# Reading a minibinder interface, mutation by mutation

Our target was a DUF952 domain-containing protein from Kordiimonas, possibly a single domain of it: MEQSATTVYKILRPSEWEEARANSAYLGSADDIRDGFIHFSTAKQMPGTASKYFTDTDEIYVLAFKPSVFPTEEMKWEKSRGDQLFPHLHGPLDVALAHIEKKLVRPTDKDFDFSDIIGD

We began with this 89-residue minibinder: QIVYEINIRYNRETELYNVPLRVGERVREKEFTERQMRFFSRSLAALLASNDSADGSSDGDRRRFRFAKSSRRLDRFLERVFGFRAERQ

Here is the predicted structure of the unmutated complex.
């Protein structure tokens, strides 16, 4: 199946972003390692991912990538929750490849607002 | 002298990779599917490229990697893979 999005996004906690930018490659979270790939999202998928997996922080970093910057054999679109295709990177992530990098902060117990990132 | 030693052995009968990690007197093991092993291998290659105190060897179906120095990056990765704490408390 051909990828259907022009941009894929990685959401990182502040400590994960600090780790990723300090090295040439981010090696993934415990969940990424367990699953065998780094989890990415489309713009449409980001709010759901944040509300489900990023409840432990009021700050995140969102990085945007064109899928073509990754090796073809590593960036794959695979079924996950809700029978949706999600972008998965089957290798380490070089965060220097991002063309957008944005910090988002939310009030406690409010959802993150992605509108500034996805181009409204 | 050696802080971490990682061994990798493929088991043809189960089609899984056995991956014991030695840290001092402690040993932690993981079994990986091919997908998990591919991801682990790519991650390990990145760690070897950035750690001048590491070496690797192979003999048949066995591969061994040794790290003489720790780093925050290496500790965090191994903690995530093998479920131990290397940096904090």
């Amino acid at each position: 199946m051909e990828q259907s999005a022009t941009t894929v996004y990685k959401i990182l906690r502040p400590s994960e972003w600090e780790e990723a930018r300090a090295n040439s490659a981010y090696l993934g979270s415990a969940d990424d390692i367990r699953d065998g790939f780094i989890h990415f999202s489309t713009a449409k998928q980001m709010p759901g991912t944040a509300s489900k997996y990023f409840t432990d922080t009021d700050e995140i970093y969102v990085l945007a990538f064109k899928p073509s910057v990754f090796p073809t054999e590593e960036m794959k679109w695979e079924k996950s929750r809700g029978d949706q295709l999600f972008p998965h990177l089957h290798g380490p992530l070089d965060v220097a490849l991002a063309h957008i990098e944005k910090k988002l902060v939310r009030p406690t117990d409010k959802d993150f607002d992605f509108s500034d990132i996805i181009g409204d | 002298q050696i802080v971490y030693e990682i061994n990798i052995r493929y088991n043809r009968e189960t089609e899984l990779y056995n991956v014991p990690l030695r840290v001092g007197e402690r040993v932690r093991e993981k079994e990986f599917t091919e997908r998990q092993m591919r991801f682990f291998s790519r991650s390990l290659a990145a760690l070897l490229a950035s750690n001048d105190s590491a070496d690797g060897s192979s003999d048949g179906d066995r591969r061994r990697f040794r790290f003489a120095k720790s780093s925050r990056r290496l500790d965090r990765f191994l903690e995530r893979v093998f479920g131990f704490r290397a940096e904090r408390q």

Every structure and binding effect here was predicted by computation, and none was measured at the bench.

Two binder helices met a site made mostly of loops and helices. On the first, Phe39 nestled among target Ile33, Gly36, Phe37, Ile38, His90 and Gly91, while Arg35, Gln36 and Arg42 made polar contacts and Leu47 touched target Leu27. On the second, Phe77 and Val81 covered target Ile33, and Arg73, Arg76 and Arg80 faced the target stretch beginning at Glu19. Each mutant was compared with its parent sequence, the best design up to that point.

## 1. Leu47Ala and Val81Tyr

Together, Leu47Ala and Val81Tyr were predicted to impair binding severely. Leu47 had rested on target Leu27 and Val81 on target Ile33, but the mutant could not be placed reliably. Shrinking one side chain may have left a gap, and enlarging the other may have caused crowding.

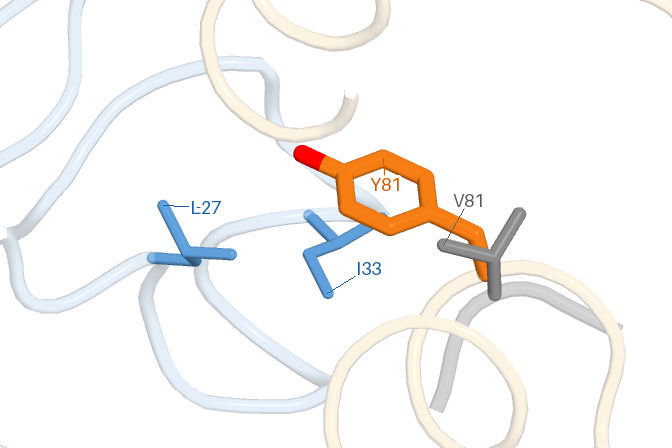
Val81Tyr laid onto the parent's pose, with the old side chain gray, the new one orange, and target Leu27 and Ile33 blue. These views use one predicted model apiece and draw its polar contacts as dashes; the text goes by what most predictions agree on, which may be fewer bonds.

## 2. Arg42Lys

Arg42Lys was predicted to improve binding, and this mutant became the parent sequence. Lysine kept the salt bridge to target Glu74 and the hydrogen bond to the target's His90 backbone, but leaned on target Pro92 instead of Glu74 and Gly91. Binder Ser43 also gained contact with target Leu27. Perhaps the slimmer side chain delivered the same charge with a better fit.

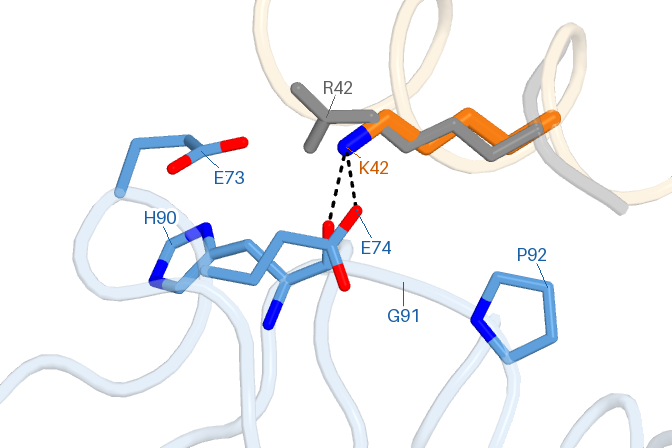
Arg42Lys beside target Glu74, His90, Gly91 and Pro92.

## 3. Lys42Tyr and Arg73Leu

The calculation strongly disfavored Lys42Tyr with Arg73Leu, and no trustworthy pose emerged. Tyrosine lacked the charge to pair with target Glu74, and a leucine side chain could not replace the hydrogen bond to the target's Ala25 backbone. Either loss could have mattered.

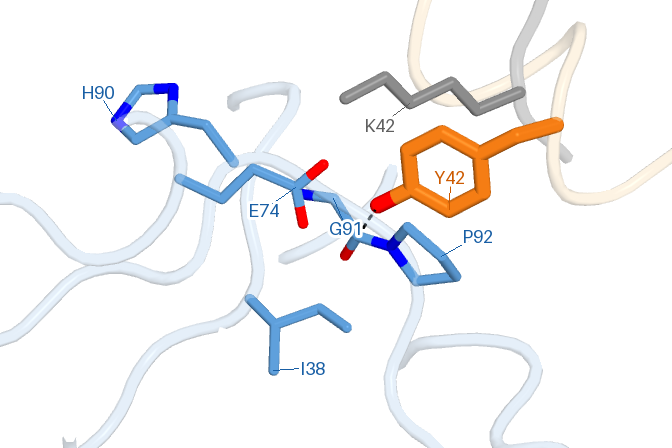
Lys42Tyr with target Ile38, Glu74, His90 and Pro92.

## 4. Arg73Leu and Arg80Lys

With Arg73Leu and Arg80Lys, the design was predicted to bind more weakly. Leu73 lay against target Glu19, Asn23 and Leu27, without the bond to Ala25. Lys80 preserved arginine's hydrogen bond to the target's Gly28 backbone but lost its salt bridge to Glu19. The new packing apparently fell short of replacing what was lost.

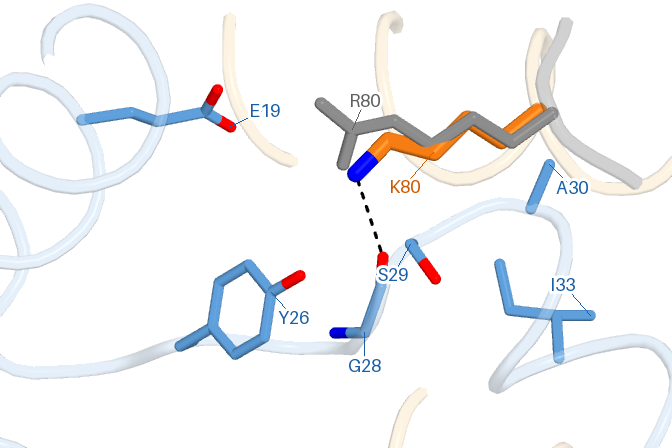
Arg80Lys near target Glu19, Gly28, Ser29 and Ile33.

## 5. Arg73Phe

Arg73Phe alone was predicted to destabilize the complex greatly. Arginine had touched target Asn23 and bonded to the Ala25 backbone. That bond may have mattered in this parent, but without a dependable pose we could not tell what phenylalanine did instead.

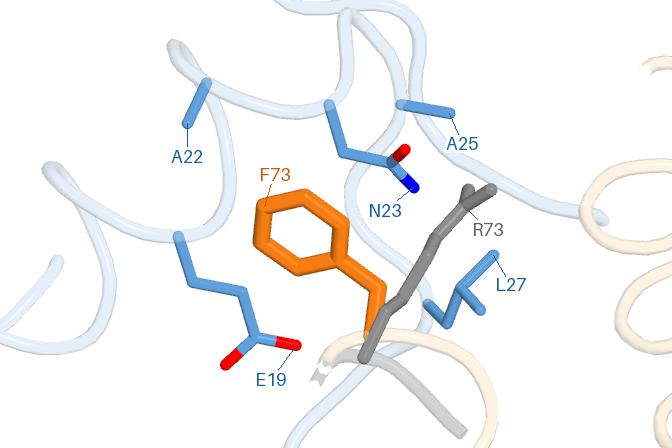
Arg73Phe with target Glu19, Asn23, Ala25 and Leu27.

## 6. Arg80Asn

Arg80Asn was predicted to diminish binding sharply. The shorter, neutral side chain still touched target Ala30 and Ile33, but gave up the Glu19 salt bridge, the Gly28 hydrogen bond and contact with Ser29. Losing both polar links probably contributed in this setting.

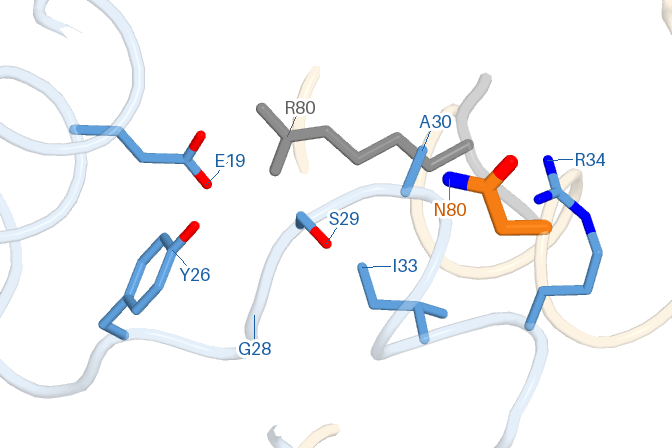
Arg80Asn near target Glu19, Gly28, Ala30 and Ile33.

## 7. Ser43Ala and Arg76Asn

Ser43Ala with Arg76Asn was disfavored by the calculation. Alanine met target Leu27 as serine had. Arg76 only grazed target Glu19 in this parent, and Asn76 found no lasting partner. Such small differences did not explain the result.

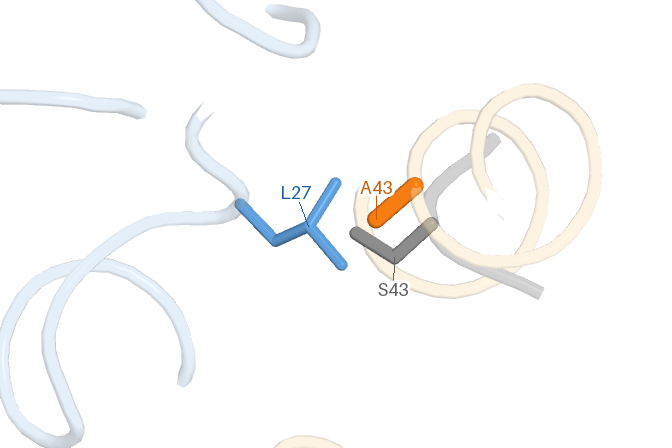
Ser43Ala beside target Leu27.

## 8. Lys42His, Ser43Gly and Arg80Lys

Combining Lys42His, Ser43Gly and Arg80Lys was predicted to impair binding greatly. His42 still touched target Pro92 but lost the links to Glu74 and His90. Gly43 scarcely reached target Leu27, while Lys80 retained arginine's polar contacts. The lost charge at 42 and glycine's tendency to loosen helices were both plausible causes.

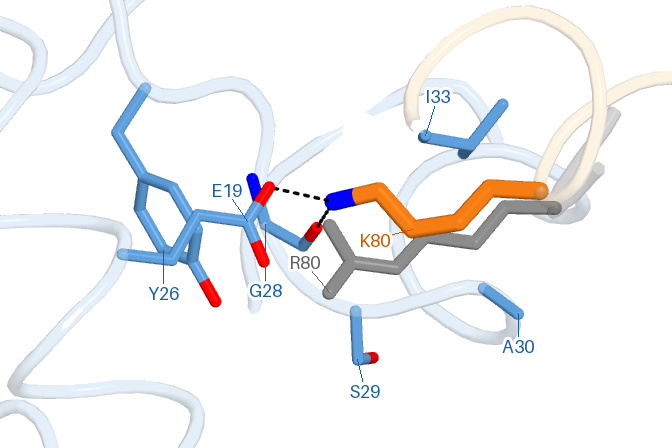
Arg80Lys with target Glu19, Gly28 and Ile33.

## 9. Arg35Gln and Val81Leu

The mutant carrying Arg35Gln and Val81Leu was predicted to bind far more weakly. Gln35 bonded to target His90 instead of the Asp35 backbone and left Phe37, while Leu81 only brushed target Ile33. Binder Gln36 and Lys42 also lost their bonds to the target backbone, suggesting a disturbance along the first helix.

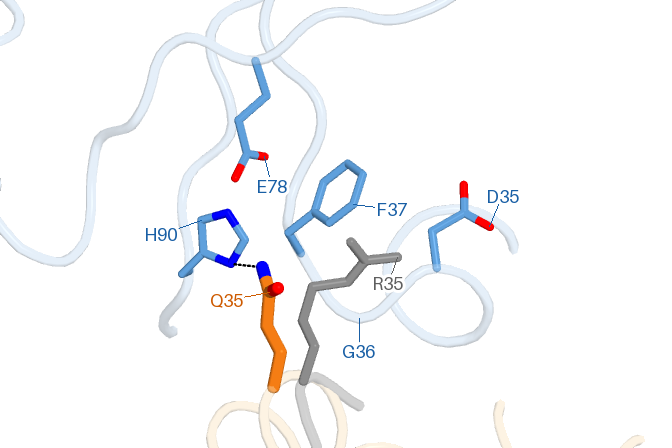
Arg35Gln near target Asp35, Phe37 and His90.

## 10. Ser43Ala and Arg80Lys

Ser43Ala with Arg80Lys left predicted binding essentially unchanged, so the parent sequence stayed. Ala43 still met target Leu27, and Lys80 reproduced arginine's contacts, including those with target Glu19 and Gly28. This tolerance hinted that Arg76Asn had been the liability in mutant 7, though it was never tested alone.

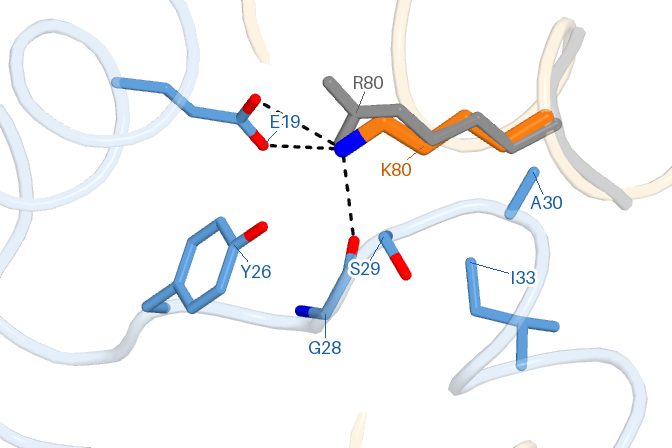
Arg80Lys among target Glu19, Gly28, Ser29, Ala30 and Ile33.

## 11. Ala46Val and Arg76Thr

Ala46Val with Arg76Thr was predicted to boost binding, and both were carried forward. On the first helix, Ala46 had hardly reached target Leu27, whereas valine settled against both Leu27 and Pro92. Thr76, like arginine, only skimmed target Glu19. Better hydrophobic filling seemed a likely explanation, but the mutations were not separated.

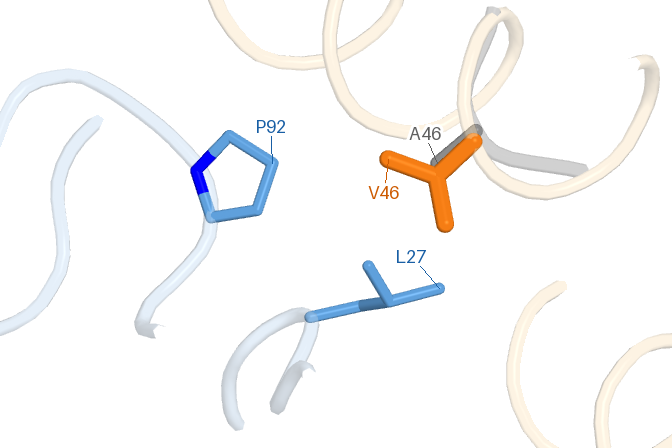
Ala46Val with target Leu27 and Pro92.

## 12. Arg73His and Arg80Tyr

Arg73His with Arg80Tyr was predicted to destabilize the complex severely. His73 bonded to target Asn23 instead of Ala25. Tyr80 bonded to the target's Ala30 backbone, abandoning Glu19 and Gly28. The new hydrogen bonds were apparently poor substitutes for the old links.

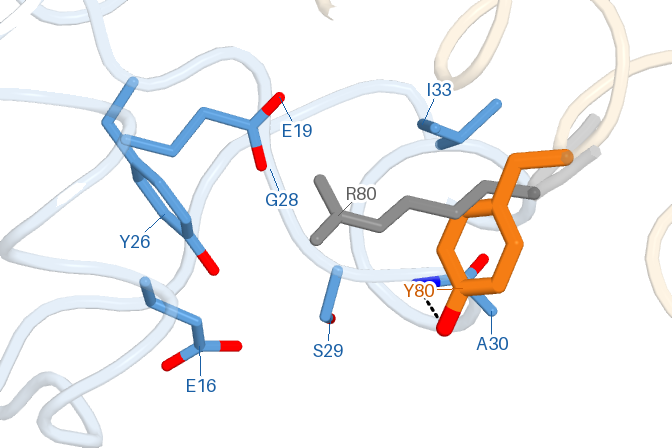
Arg80Tyr near target Glu19, Gly28, Ala30 and Ile33.

## 13. Met37Ala

Met37Ala was predicted to diminish binding. Neither residue at this first-helix position made sustained contact with the target, yet binder Ser43 lost target Leu27 and binder Arg80 lost target Ser29. Methionine may have helped to position the helices.

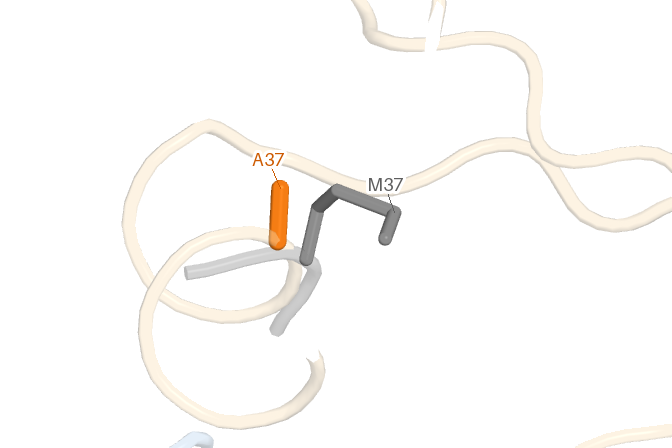
Met37Ala, with no target residue close enough to draw.

## 14. Arg80Asn

Tried in the newer parent sequence, Arg80Asn was again strongly disfavored by the calculation. Arginine's network dwindled to a glancing touch on target Ile33, and binder Ser43 and Val46 both lost target Leu27. The disruption seemed to reach across both helices.

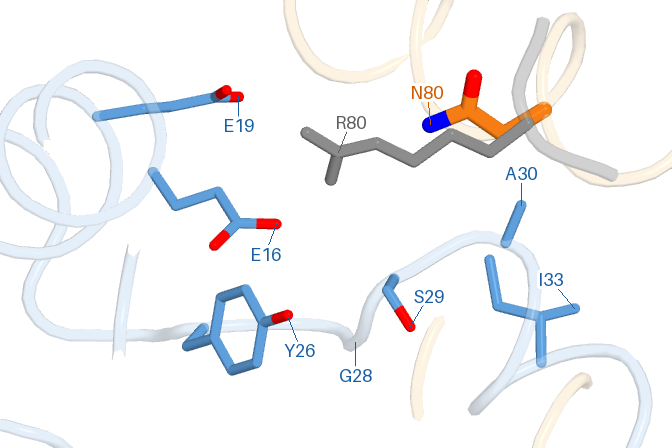
Arg80Asn with target Glu19, Gly28, Ser29 and Ile33.

## 15. Arg28Ala

Arg28Ala, in the binder's third strand, was predicted to impair binding severely. Neither side chain engaged the target steadily, but binder Ser43 and Val46 lost their hold on target Leu27. An indirect effect through the binder's fold was possible.

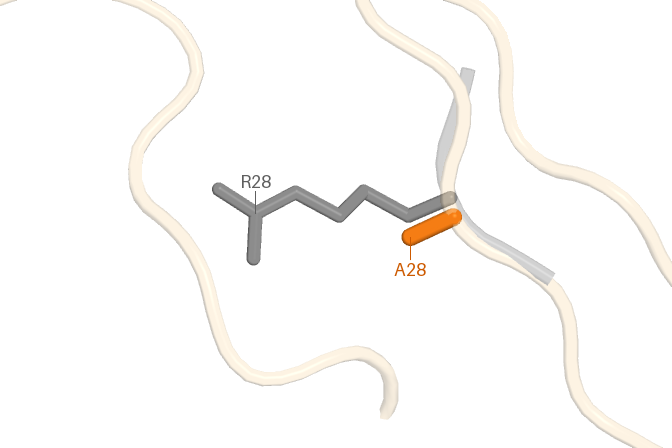
Arg28Ala, with no target residue within drawing range.

## 16. Lys42His and Arg80Tyr

With Lys42His and Arg80Tyr, the design was predicted to bind much more weakly. His42 retained only target Pro92, and Tyr80 only target Ala30 and Ile33. The binder shifted, pairing its Arg35 with target Glu78 and its Arg73 with target Glu19, but these salt bridges apparently could not compensate.

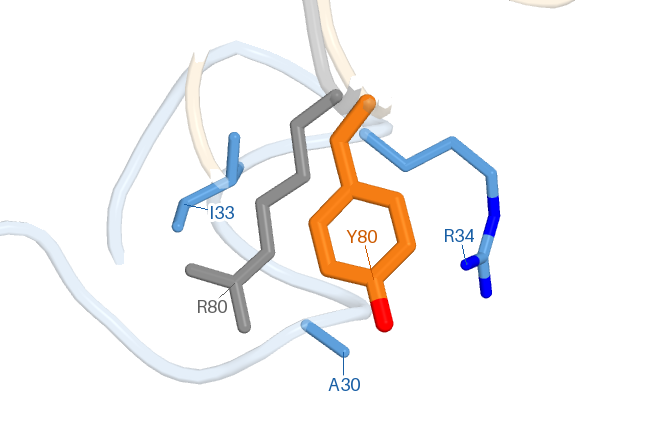
Arg80Tyr near target Ala30, Ile33 and Arg34, with the parent laid onto the new pose.

## 17. Lys69Arg, Arg73Phe and Arg80Asn

Together, Lys69Arg, Arg73Phe and Arg80Asn were predicted to stabilize the complex, and all three entered the parent sequence. Phe73 gave up the bond to target Ala25 and spread across Glu19, Asn23 and Leu27. Asn80 lost target Glu19 and Ile33, but this time kept the Gly28 hydrogen bond and contact with Ser29 and Ala30. Binder loop position 69 had no lasting target contact before or after.

Recall that Arg73Phe and Arg80Asn had each been strongly disfavored alone, the former in an earlier parent. The combination perhaps let the second helix seat differently, but no single mutation could claim the credit.

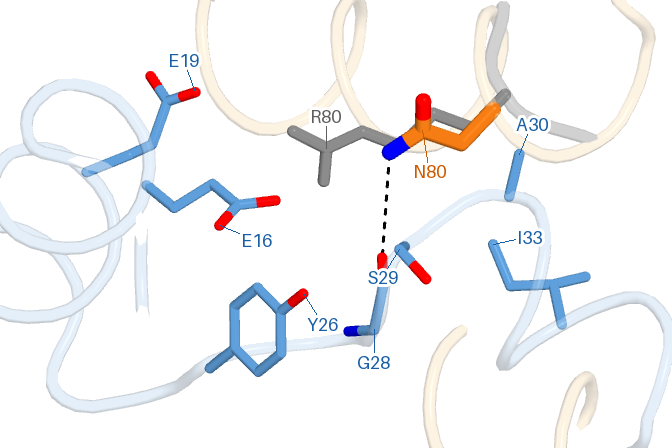
Arg80Asn beside target Gly28, Ser29 and Ala30.

## 18. Glu5Asp, Val19Ala and Arg64His

The calculation heavily disfavored Glu5Asp, Val19Ala and Arg64His together. All lay in binder strands, without steady target contact in either design. Binder Val46 lost target Leu27 and binder Asn80 lost target Ala30, although binder Arg35 gained packing. Aspartate and alanine generally suit strands poorly, so the scaffold may have suffered.

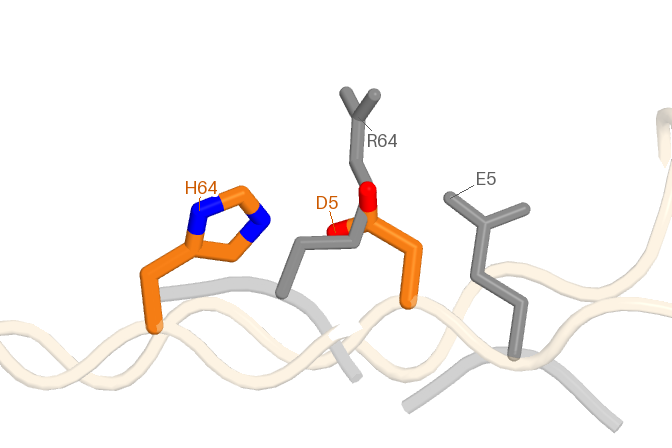
Glu5Asp and Arg64His, with no target residue near enough to show.

## 19. Ser43Ala and Ala54Gly

Ser43Ala with Ala54Gly was predicted to diminish binding greatly. Ala43 kept target Leu27, which binder Phe39 now also touched, and position 54 stayed off the interface. The contacts offered no explanation, though glycine may have loosened the binder's fourth strand.

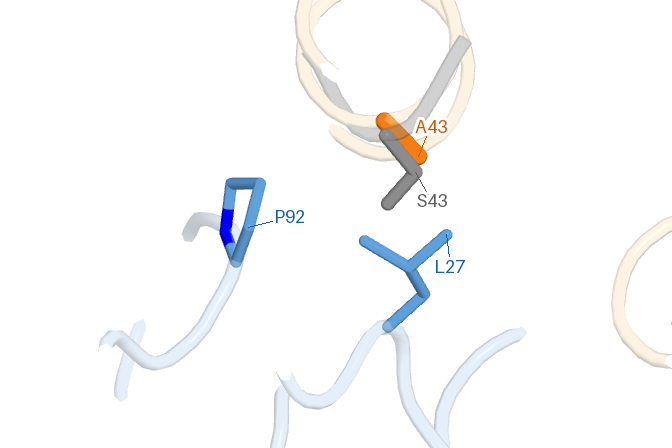
Ser43Ala with target Leu27 and Pro92.

## What the predictions favored

The best design overall was mutant 17: QIVYEINIRYNRETELYNVPLRVGERVREKEFTERQMRFFSKSLAVLLASNDSADGSSDGDRRRFRFARSSRFLDTFLENVFGFRAERQ

It carried Arg42Lys, Ala46Val, Lys69Arg, Arg73Phe, Arg76Thr and Arg80Asn. Its interface was modelled with confidence, and it was predicted to bind far more tightly than the starting design.

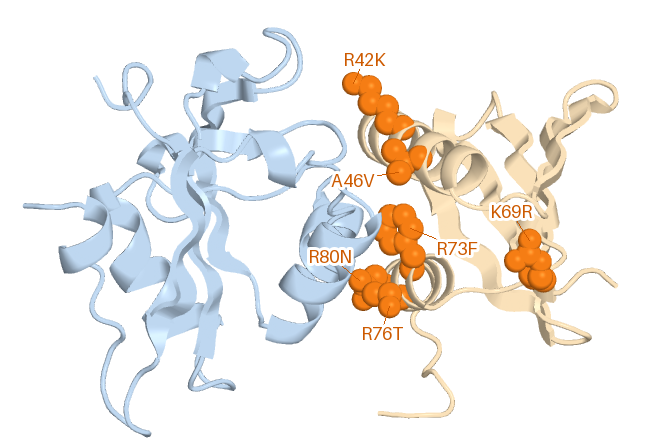
The final complex, with the target pale blue, the binder pale orange and the side chains that differ from the start as orange spheres.

So what did this target want? The predictions favored hydrophobic cover for target Leu27 and Ile33, supplied by binder Val46, Leu47, Phe73, Phe77 and Val81, with binder Phe39 lodged beside target Phe37 and Ile38. Phe39 and Phe77 were never varied, so their importance was inferred from contacts alone.

Around that patch, the predictions favored lysine at binder position 42, paired with target Glu74, and hydrogen bonds to the target backbone from binder Arg35, Gln36 and Lys42. Binder position 80 did best with a donor reaching target Gly28, whether arginine, lysine or, in the final combination only, asparagine. In that combination, binder Arg72 and Thr76 supplied the polar links to target Glu19.

The predictions argued against histidine or tyrosine at binder position 42, tyrosine at 80, bulkier residues at 81 and new glycines, although each was tested only alongside other mutations. They also discouraged trimming binder residues off the interface, such as Arg28 and Met37. Finally, they favored judging binder positions 73 and 80 in context, since mutations disfavored alone were favored in company.